# Side-chain swaps in an antibody against an E. coli pilus regulator

The target was the major pilus subunit operon regulatory protein of Escherichia coli: MSEYMKNEILEFLNRHNGGKTAEIAEALAVTDYQARYYLLLLEKEGMVQRSPLRRGMATYWFLKGEMQAGQNCSSTT

The starting antibody Fv, with heavy (HC) and light (LC) chains each numbered sequentially, was: VH: QVQLQESGPGLVKPSETLSLTCTVSGFSIKYYFWHWVRQAPGKGLEWLGVIDDDGDTSYNTPFTSRLTISVDTSKNQFSLKLSSVTAADTAVYYCARGGLGGFAHWGQGTLVTVSS VL: EIVLTQSPDFQSVTPKEKVTITCRASQSVGSLLHWYQQKPDQSPKLLIKHASTLESGIPSRFSGSGSGTDFTLTINSLEAEDAATYYCQQSYNAYSTFGQGTKLEIK

Predicted complex (target, then binder):
């Protein structure tokens, strides 16, 4: 179960070039809490990275090494 | 080895704020969920709330107006503040590391007595 | 809020007997249901995680079963040190809850 969920998250992030926790949760039919749990495991393992925390901005997740300057936080549009 | 230890005053006056800190050692607070649980004398376990390392929180409904949980990743600590306490808030307070597999790591618990 | 209701509240049992404790969730929690043992003046100790997975270092006489809303903790061949209070807990979402507890005593 854990490895299945981690692989599904990695495939989602690959297909969508990143994503918010809520988008991943919806795609996997799990709660935001469950999605964040797996994302934190993947980050600890060095597989994903989160955008820097900023006031009023949702956290985005990316495959490790795929976050580019200017892709941090959604509110700069 | 992961260790959690609660600290704070053991006696709090009615109407004041109960304040506790959980110090995490042997392990980084980053990447995990951190919970507070309490137990009134002779009663069952009562979940109070959770915080992640980004400071995002969820609280047990009766406590939403009085409870604040916070995290300080630089000190490897997370904290509890419960305002406007009464004798009903007398309990042993536990901190715990959480996740989807339950709470494998608990602090030893600290008794907080609310009394004049 | 997901309410967990344990049964029974209290049970007095003879050593070597089989003990069964149930936990019912007010809505499905899948397999995200865990069991704890708590002895007087001690922190709770995780016994079973994910409904049926035995935590490392826990004796094999403990087992768990169920999914969805109905869960069972079983102690096969009860030992004297198993006198304690037992709790179920769900981690389905961030808002966790505990059952009210089941106290076991040894005759």
């Amino acid at each position: 179960m854990s490895e299945y969920m981690k692989n599904e998250i990695l495939e989602f992030l690959n297909r969508h070039n990143g994503g918010k926790t809520a988008e991943i949760a919806e795609a996997l039919a799990v709660t935001d809490y469950q999605a964040r749990y797996y994302l934190l495991l993947l980050e600890k393992e060095g597989m994903v990275q989160r955008s820097p925390l900023r006031r009023g901005m949702a956290t985005y997740w990316f495959l490790k090494g795929e976050m580019q300057a200017g892709q941090n936080c959604s509110s700069t549009t | 080895q992961v260790q959690l230890q609660e600290s704070g005053p053991g006696l709090v006056k009615p109407s004041e704020t109960l304040s506790l800190t959980c110090t995490v050692s042997g392990f980084s607070i980053k990447y995990y969920f951190w919970h507070w649980v309490r137990q009134a004398p002779g009663k069952g376990l009562e979940w109070l709330g959770v915080i992640d390392d980004d400071g995002d929180t969820s609280y047990n409904t009766p406590f939403t107006s009085r409870l604040t949980i916070s995290v300080d990743t630089s000190k490897n600590q997370f904290s509890l503040k419960l305002s406007s306490v009464t004798a009903a808030d007398t309990a042993v307070y536990y901190c715990a590391r959480g996740g989807l597999g339950g709470f494998a790591h608990w602090g030893q618990g600290t008794l907080v007595t609310v009394s004049s | 809020e997901i309410v967990l209701t344990q049964s029974p509240d209290f049970q007095s049992v003879t050593p070597k007997e089989k003990v069964t404790i149930t936990c019912r969730a007010s809505q499905s929690v899948g397999s995200l249901l865990h069991w704890y043992q708590q002895k007087p003046d001690q922190s709770p100790k995780l016994l079973i995680k994910h409904a049926s997975t035995l935590e490392s270092g826990i004796p094999s006489r403990f087992s768990g079963s169920g999914s969805g809303t109905d869960f069972t903790l079983t102690i096969n061949s009860l030992e004297a040190e198993d006198a304690a209070t037992y709790y179920c807990q769900q981690s389905y979402n961030a808002y966790s809850t505990f059952g009210q507890g089941t106290k076991l005593e040894i005759k």

All structures and outcomes here were computed by a prediction model, and real binding may differ.

Step 1. HC Gly55Glu + Asp56Tyr changed two CDR-H2 residues that had no steady target contact. The pair left the antibody a far stronger predicted binder and became the reference, the design to build on. HC Tyr56 lay against target Arg36, while HC Glu55 found no lasting partner. Aromatic rings suit arginine's flat charged group, but neither swap could be credited alone.

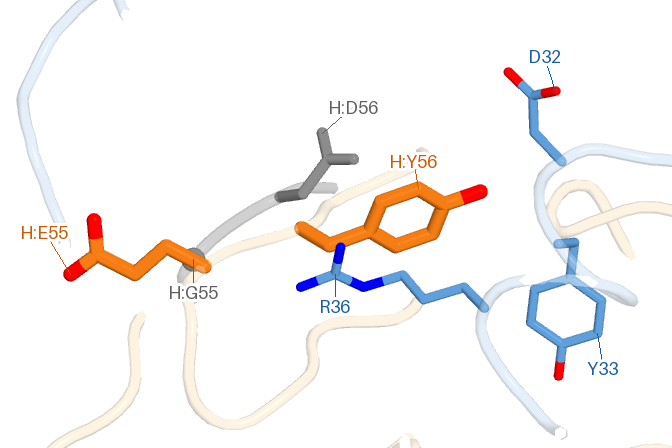
HC Gly55Glu + Asp56Tyr, with old side chains gray and new ones orange, near target Asp32, Tyr33 and Arg36 in blue. Throughout, dashed lines are the polar contacts of just the one model drawn; a bond that most other predictions lack is treated as absent in the text.

Step 2. In HC Leu100Ile + LC Asn93Thr, the CDR-H3 leucine had nestled against target Tyr33, Gln34, Tyr37 and Tyr38, and the CDR-L3 asparagine had grazed target Thr31 and Tyr33. The swaps seemed inconsequential for predicted binding and were dropped. Both positions kept their contacts, suggesting that isoleucine covered the aromatic patch about as well.

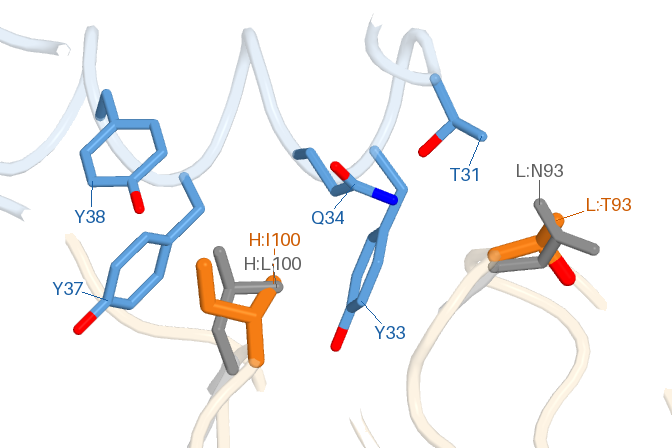
HC Leu100Ile + LC Asn93Thr beside target Thr31, Tyr33, Gln34, Tyr37 and Tyr38.

Step 3. HC Ile29Leu altered a CDR-H1 residue without a target partner. Computed affinity stayed about where it was, and the reference stood. The leucine made no contact either, and new ones elsewhere, including a salt bridge from HC Glu55 to target Arg55, brought no evident benefit.

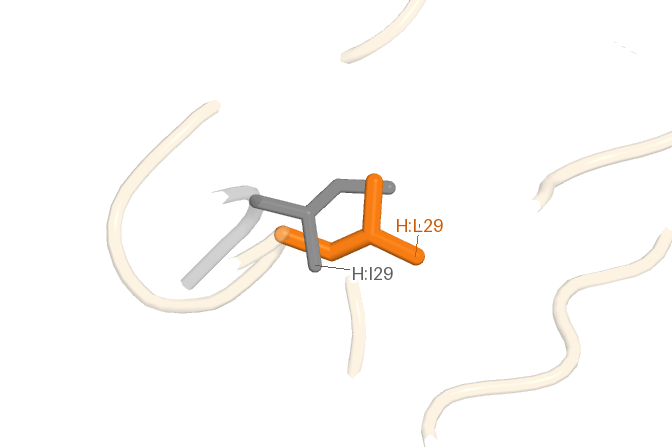
HC Ile29Leu, with no target residue close enough to draw.

Step 4. HC Thr57Lys added a positive charge at a non-contacting CDR-H2 position. The predicted verdict was steady binding, so the swap was set aside. The lysine did not engage the target, which probably explained why its charge mattered little.

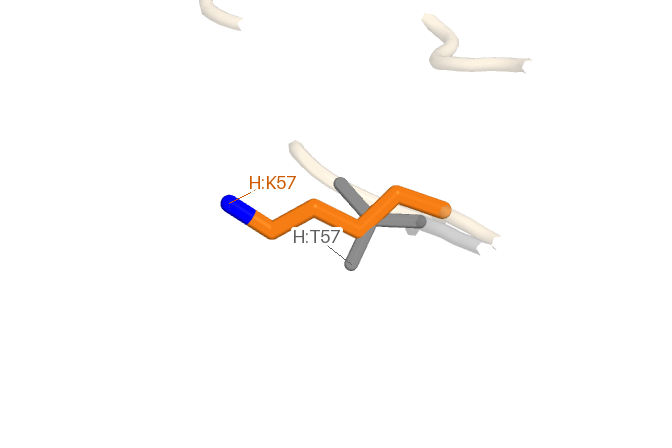
HC Thr57Lys, with no target residue near enough to show.

Step 5. Of the residues replaced in HC Tyr32Glu + HC Thr57Lys + LC Ser96Gly, only the CDR-H1 tyrosine had met the target, leaning on and hydrogen-bonding to its Lys44. The trio was expected to improve binding slightly and became the reference. HC Glu32 formed a salt bridge with target Lys44. Elsewhere, HC Glu55 gained one to target Arg36, HC Asp54 lost one to target Arg50, and HC Asp53 neared the like-charged target Glu43. These shifts may have partly cancelled.

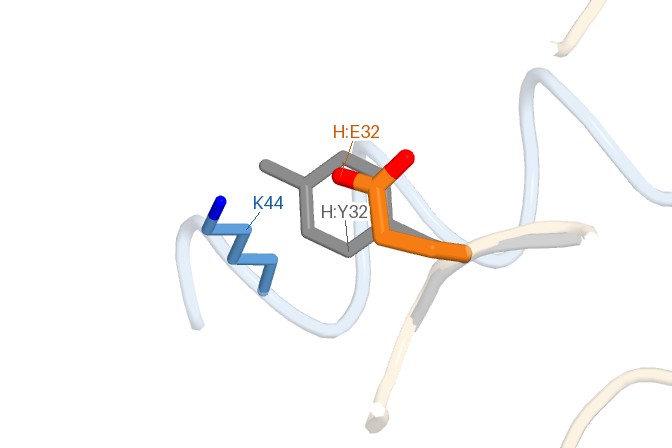
HC Tyr32Glu beside target Lys44.

Step 6. HC Asp52Gln + Leu100Val replaced the CDR-H3 leucine and a CDR-H2 aspartate that had paired with target Arg36 and touched target Leu40. Carrying both, the antibody was modelled to bind worse than the reference, which was retained. HC Gln52 offered target Arg36 only a hydrogen bond, HC Val100 fell short of target Tyr38, and HC Glu55 lost its salt bridges. Lost charge, shorter reach or both could have been responsible.

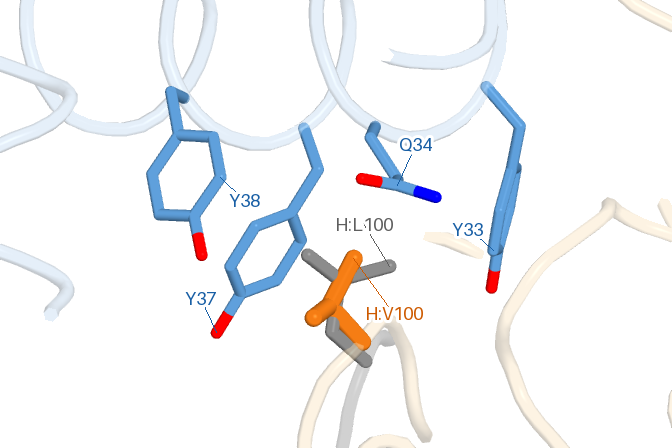
HC Leu100Val with target Tyr33, Gln34, Tyr37 and Tyr38.

Step 7. HC Glu32Tyr + Glu55Gly + Leu100Ile revisited that leucine and removed two acids. HC Glu32 had paired with target Lys44, and HC Glu55 with target Arg36 and Arg50 while touching target Leu53 and Thr59. The swaps left a far weaker predicted binder and were discarded. HC Tyr32 merely rested on target Lys44, and HC Gly55 touched nothing, although HC Asp54 picked up both arginines. Since isoleucine again kept the leucine's contacts, as in step 2, the missing acids were the likelier cause.

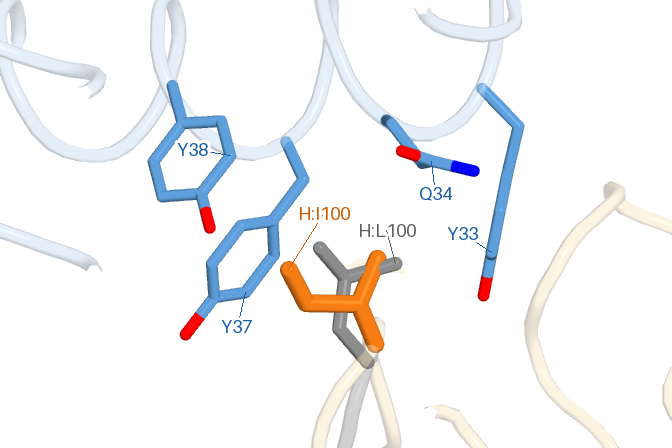
HC Leu100Ile with target Tyr33, Gln34, Tyr37 and Tyr38.

Step 8. HC Asp52Glu lengthened the acid that contacted target Arg36 and Leu40. Placed in the reference, it appeared favorable to predicted binding and was carried forward. HC Glu52 kept both contacts and added a salt bridge to target Arg50, while HC Glu55 gave up its own to both arginines. One extra methylene apparently let position 52 span the pair.

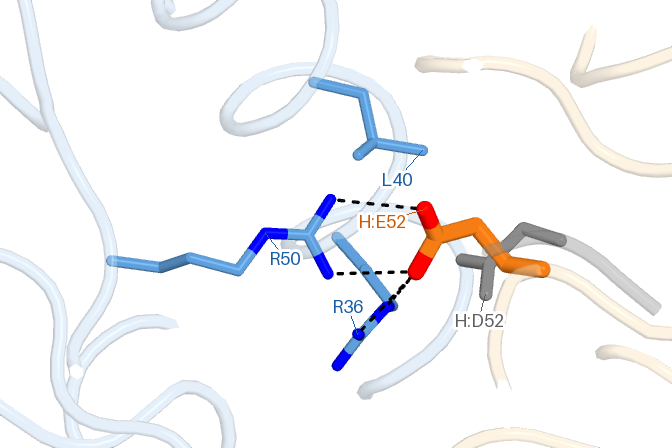
HC Asp52Glu among target Arg36, Leu40 and Arg50.

Step 9. Next came HC Phe27Asp + HC Asp54Trp + LC Ala94Ile. The CDR-H1 phenylalanine had brushed target Lys44, the aspartate had no stable partner, and the CDR-L3 alanine had sat against target Tyr33. With these swaps, computed affinity fell, and none was kept. HC Trp54 lay on target Arg50 and Leu53, LC Ile94 stayed on target Tyr33, and HC Asp53 lost its salt bridges to target Arg36 and Arg50. The bulky tryptophan may have disrupted its neighbor's pairing, though it was never tested alone.

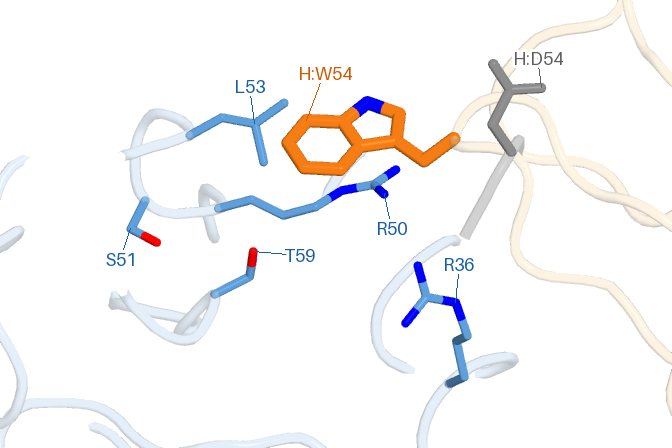
HC Asp54Trp near target Arg36, Arg50 and Leu53, with the old binder laid onto the new pose.

Step 10. LC Ser91Ala + Ala94Ser + Tyr95Val reworked CDR-L3, where the serine had skimmed target Tyr33, the alanine had rested on it and the tyrosine had no lasting contact. The modelled verdict was little change, and the reference stayed. The new residues repeated that pattern, suggesting that either small side chain fitted beside the target's ring.

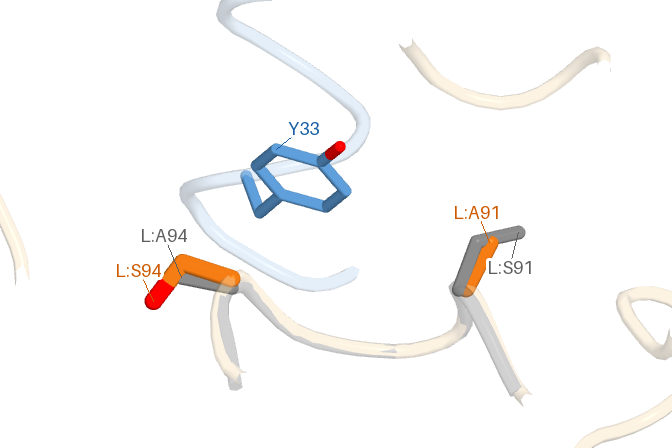
LC Ser91Ala + Ala94Ser beside target Tyr33.

Step 11. HC Phe33Met replaced a CDR-H1 ring that had pressed against target Tyr33, Arg36, Tyr37 and Leu40. It was expected to leave binding much as it was and was not adopted. Methionine lost only target Tyr37, while hydrogen bonds appeared from HC His35 to target Tyr33 and from HC Glu55 to target Thr59. A flexible hydrophobic side chain seemed an adequate substitute.

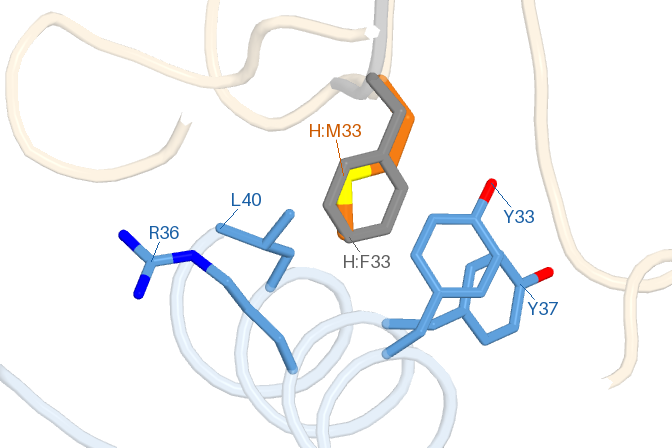
HC Phe33Met among target Tyr33, Arg36, Tyr37 and Leu40.

Step 12. HC Glu52Asp + LC Tyr92Lys + LC Ala94Ser changed the acid spanning both arginines, a CDR-L3 tyrosine with backbone hydrogen bonds to target Thr31 and Gln34, and the alanine on target Tyr33. Carrying these, the antibody was predicted to bind far worse than the reference and was rejected. HC Asp52 lost target Arg50, although HC Glu55 regained both arginines, and LC Lys92 lost the bond to target Gln34. Undoing step 8 probably hurt, perhaps compounded by the lysine; the serine had been tolerated in step 10.

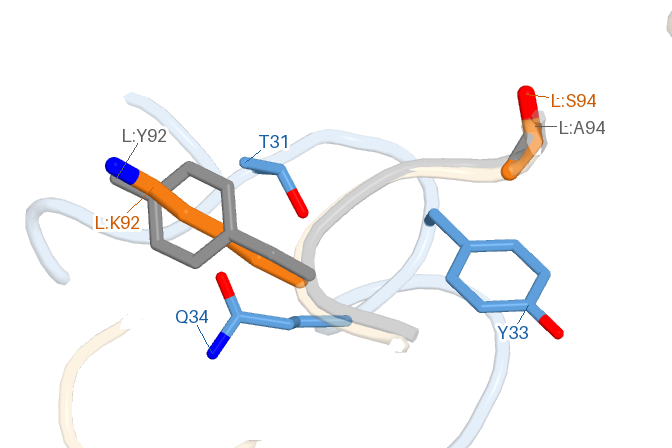
LC Tyr92Lys + Ala94Ser near target Thr31, Tyr33 and Gln34.

Step 13. HC Asp54Leu + HC Leu100Met + LC Asn93Trp replaced an unpartnered acid, the leucine on the aromatic patch and the asparagine grazing target Thr31 and Tyr33. The set left a much weaker predicted binder and was abandoned. The antibody could not be placed reliably on the target, so no contacts could explain the loss.

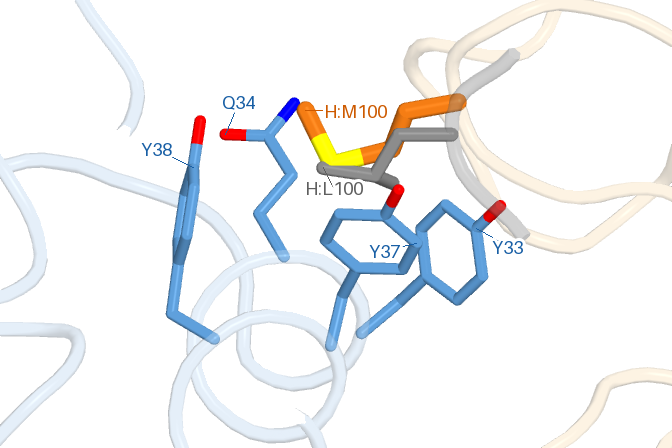
HC Leu100Met with target Tyr33, Gln34, Tyr37 and Tyr38.

Step 14. LC Ala94Gly removed the methyl group resting on target Tyr33. It seemed to make little difference to computed binding and was not kept. Glycine only skimmed the ring, while HC Lys30 and Tyr31 picked up the target's C-terminal tail. Either the methyl mattered little or those contacts compensated.

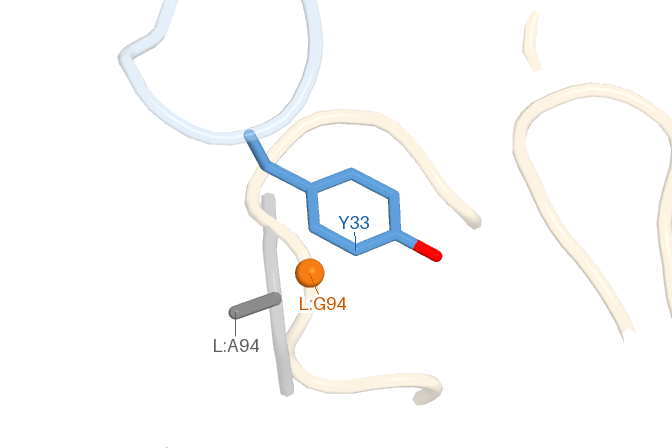
LC Ala94Gly beside target Tyr33.

Step 15. HC Phe27Asp + LC Tyr92Asn replaced two rings, the first brushing target Lys44 and the second lying on target Thr31. With both, predicted affinity held roughly level, and the reference remained. HC Asp27 still brushed the lysine. LC Asn92 lost the packing but kept both backbone hydrogen bonds and added a hydrogen bond to target Gln34, perhaps an even trade.

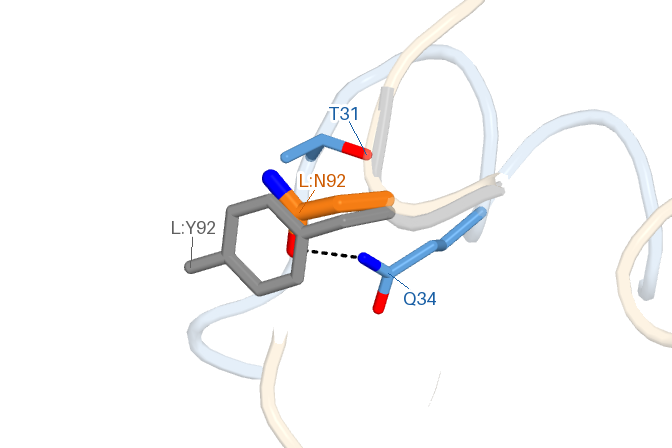
LC Tyr92Asn beside target Thr31 and Gln34.

The best design came from step 8 and was predicted to bind far better than the start. It carried HC Tyr32Glu + Asp52Glu + Gly55Glu + Asp56Tyr + Thr57Lys and LC Ser96Gly: VH: QVQLQESGPGLVKPSETLSLTCTVSGFSIKYEFWHWVRQAPGKGLEWLGVIEDDEYKSYNTPFTSRLTISVDTSKNQFSLKLSSVTAADTAVYYCARGGLGGFAHWGQGTLVTVSS VL: EIVLTQSPDFQSVTPKEKVTITCRASQSVGSLLHWYQQKPDQSPKLLIKHASTLESGIPSRFSGSGSGTDFTLTINSLEAEDAATYYCQQSYNAYGTFGQGTKLEIK

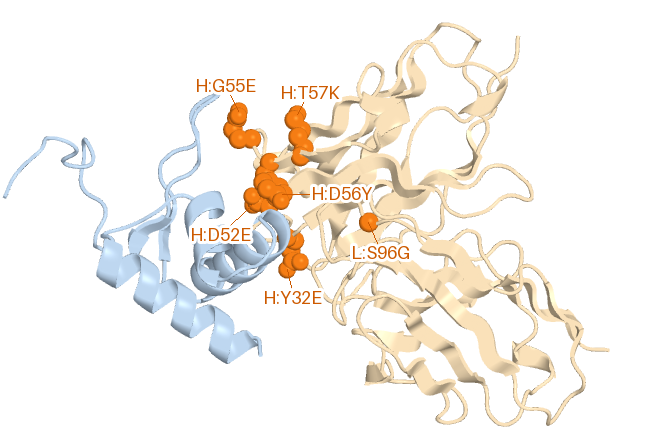
The final complex, with the target pale blue, the binder pale orange and changed side chains as orange spheres.

The predictions favored an acidic CDR-H2 facing target Arg36 and Arg50, with glutamate at HC 52, the only gain isolated to one swap, and aspartate at HC 53. HC Glu55 and Tyr56 helped as a pair, finishing against target Leu53 and target Tyr33 and Arg36, respectively. The target's tyrosine-rich helix preferred hydrophobic partners: phenylalanine or methionine at HC 33, and leucine or isoleucine at HC 100. At LC 92, tyrosine or asparagine preserved the backbone bonds to target Thr31 and Gln34, and small residues sufficed at LC 94.

The predictions disfavored combinations that neutralized or shortened HC Glu52, stripped the acids from HC 32 and 55, or put a large hydrophobic residue at HC 54. Valine or methionine at HC 100, lysine at LC 92, tryptophan at LC 93 and isoleucine at LC 94 appeared only in losing combinations, so they remained suspect without being individually to blame.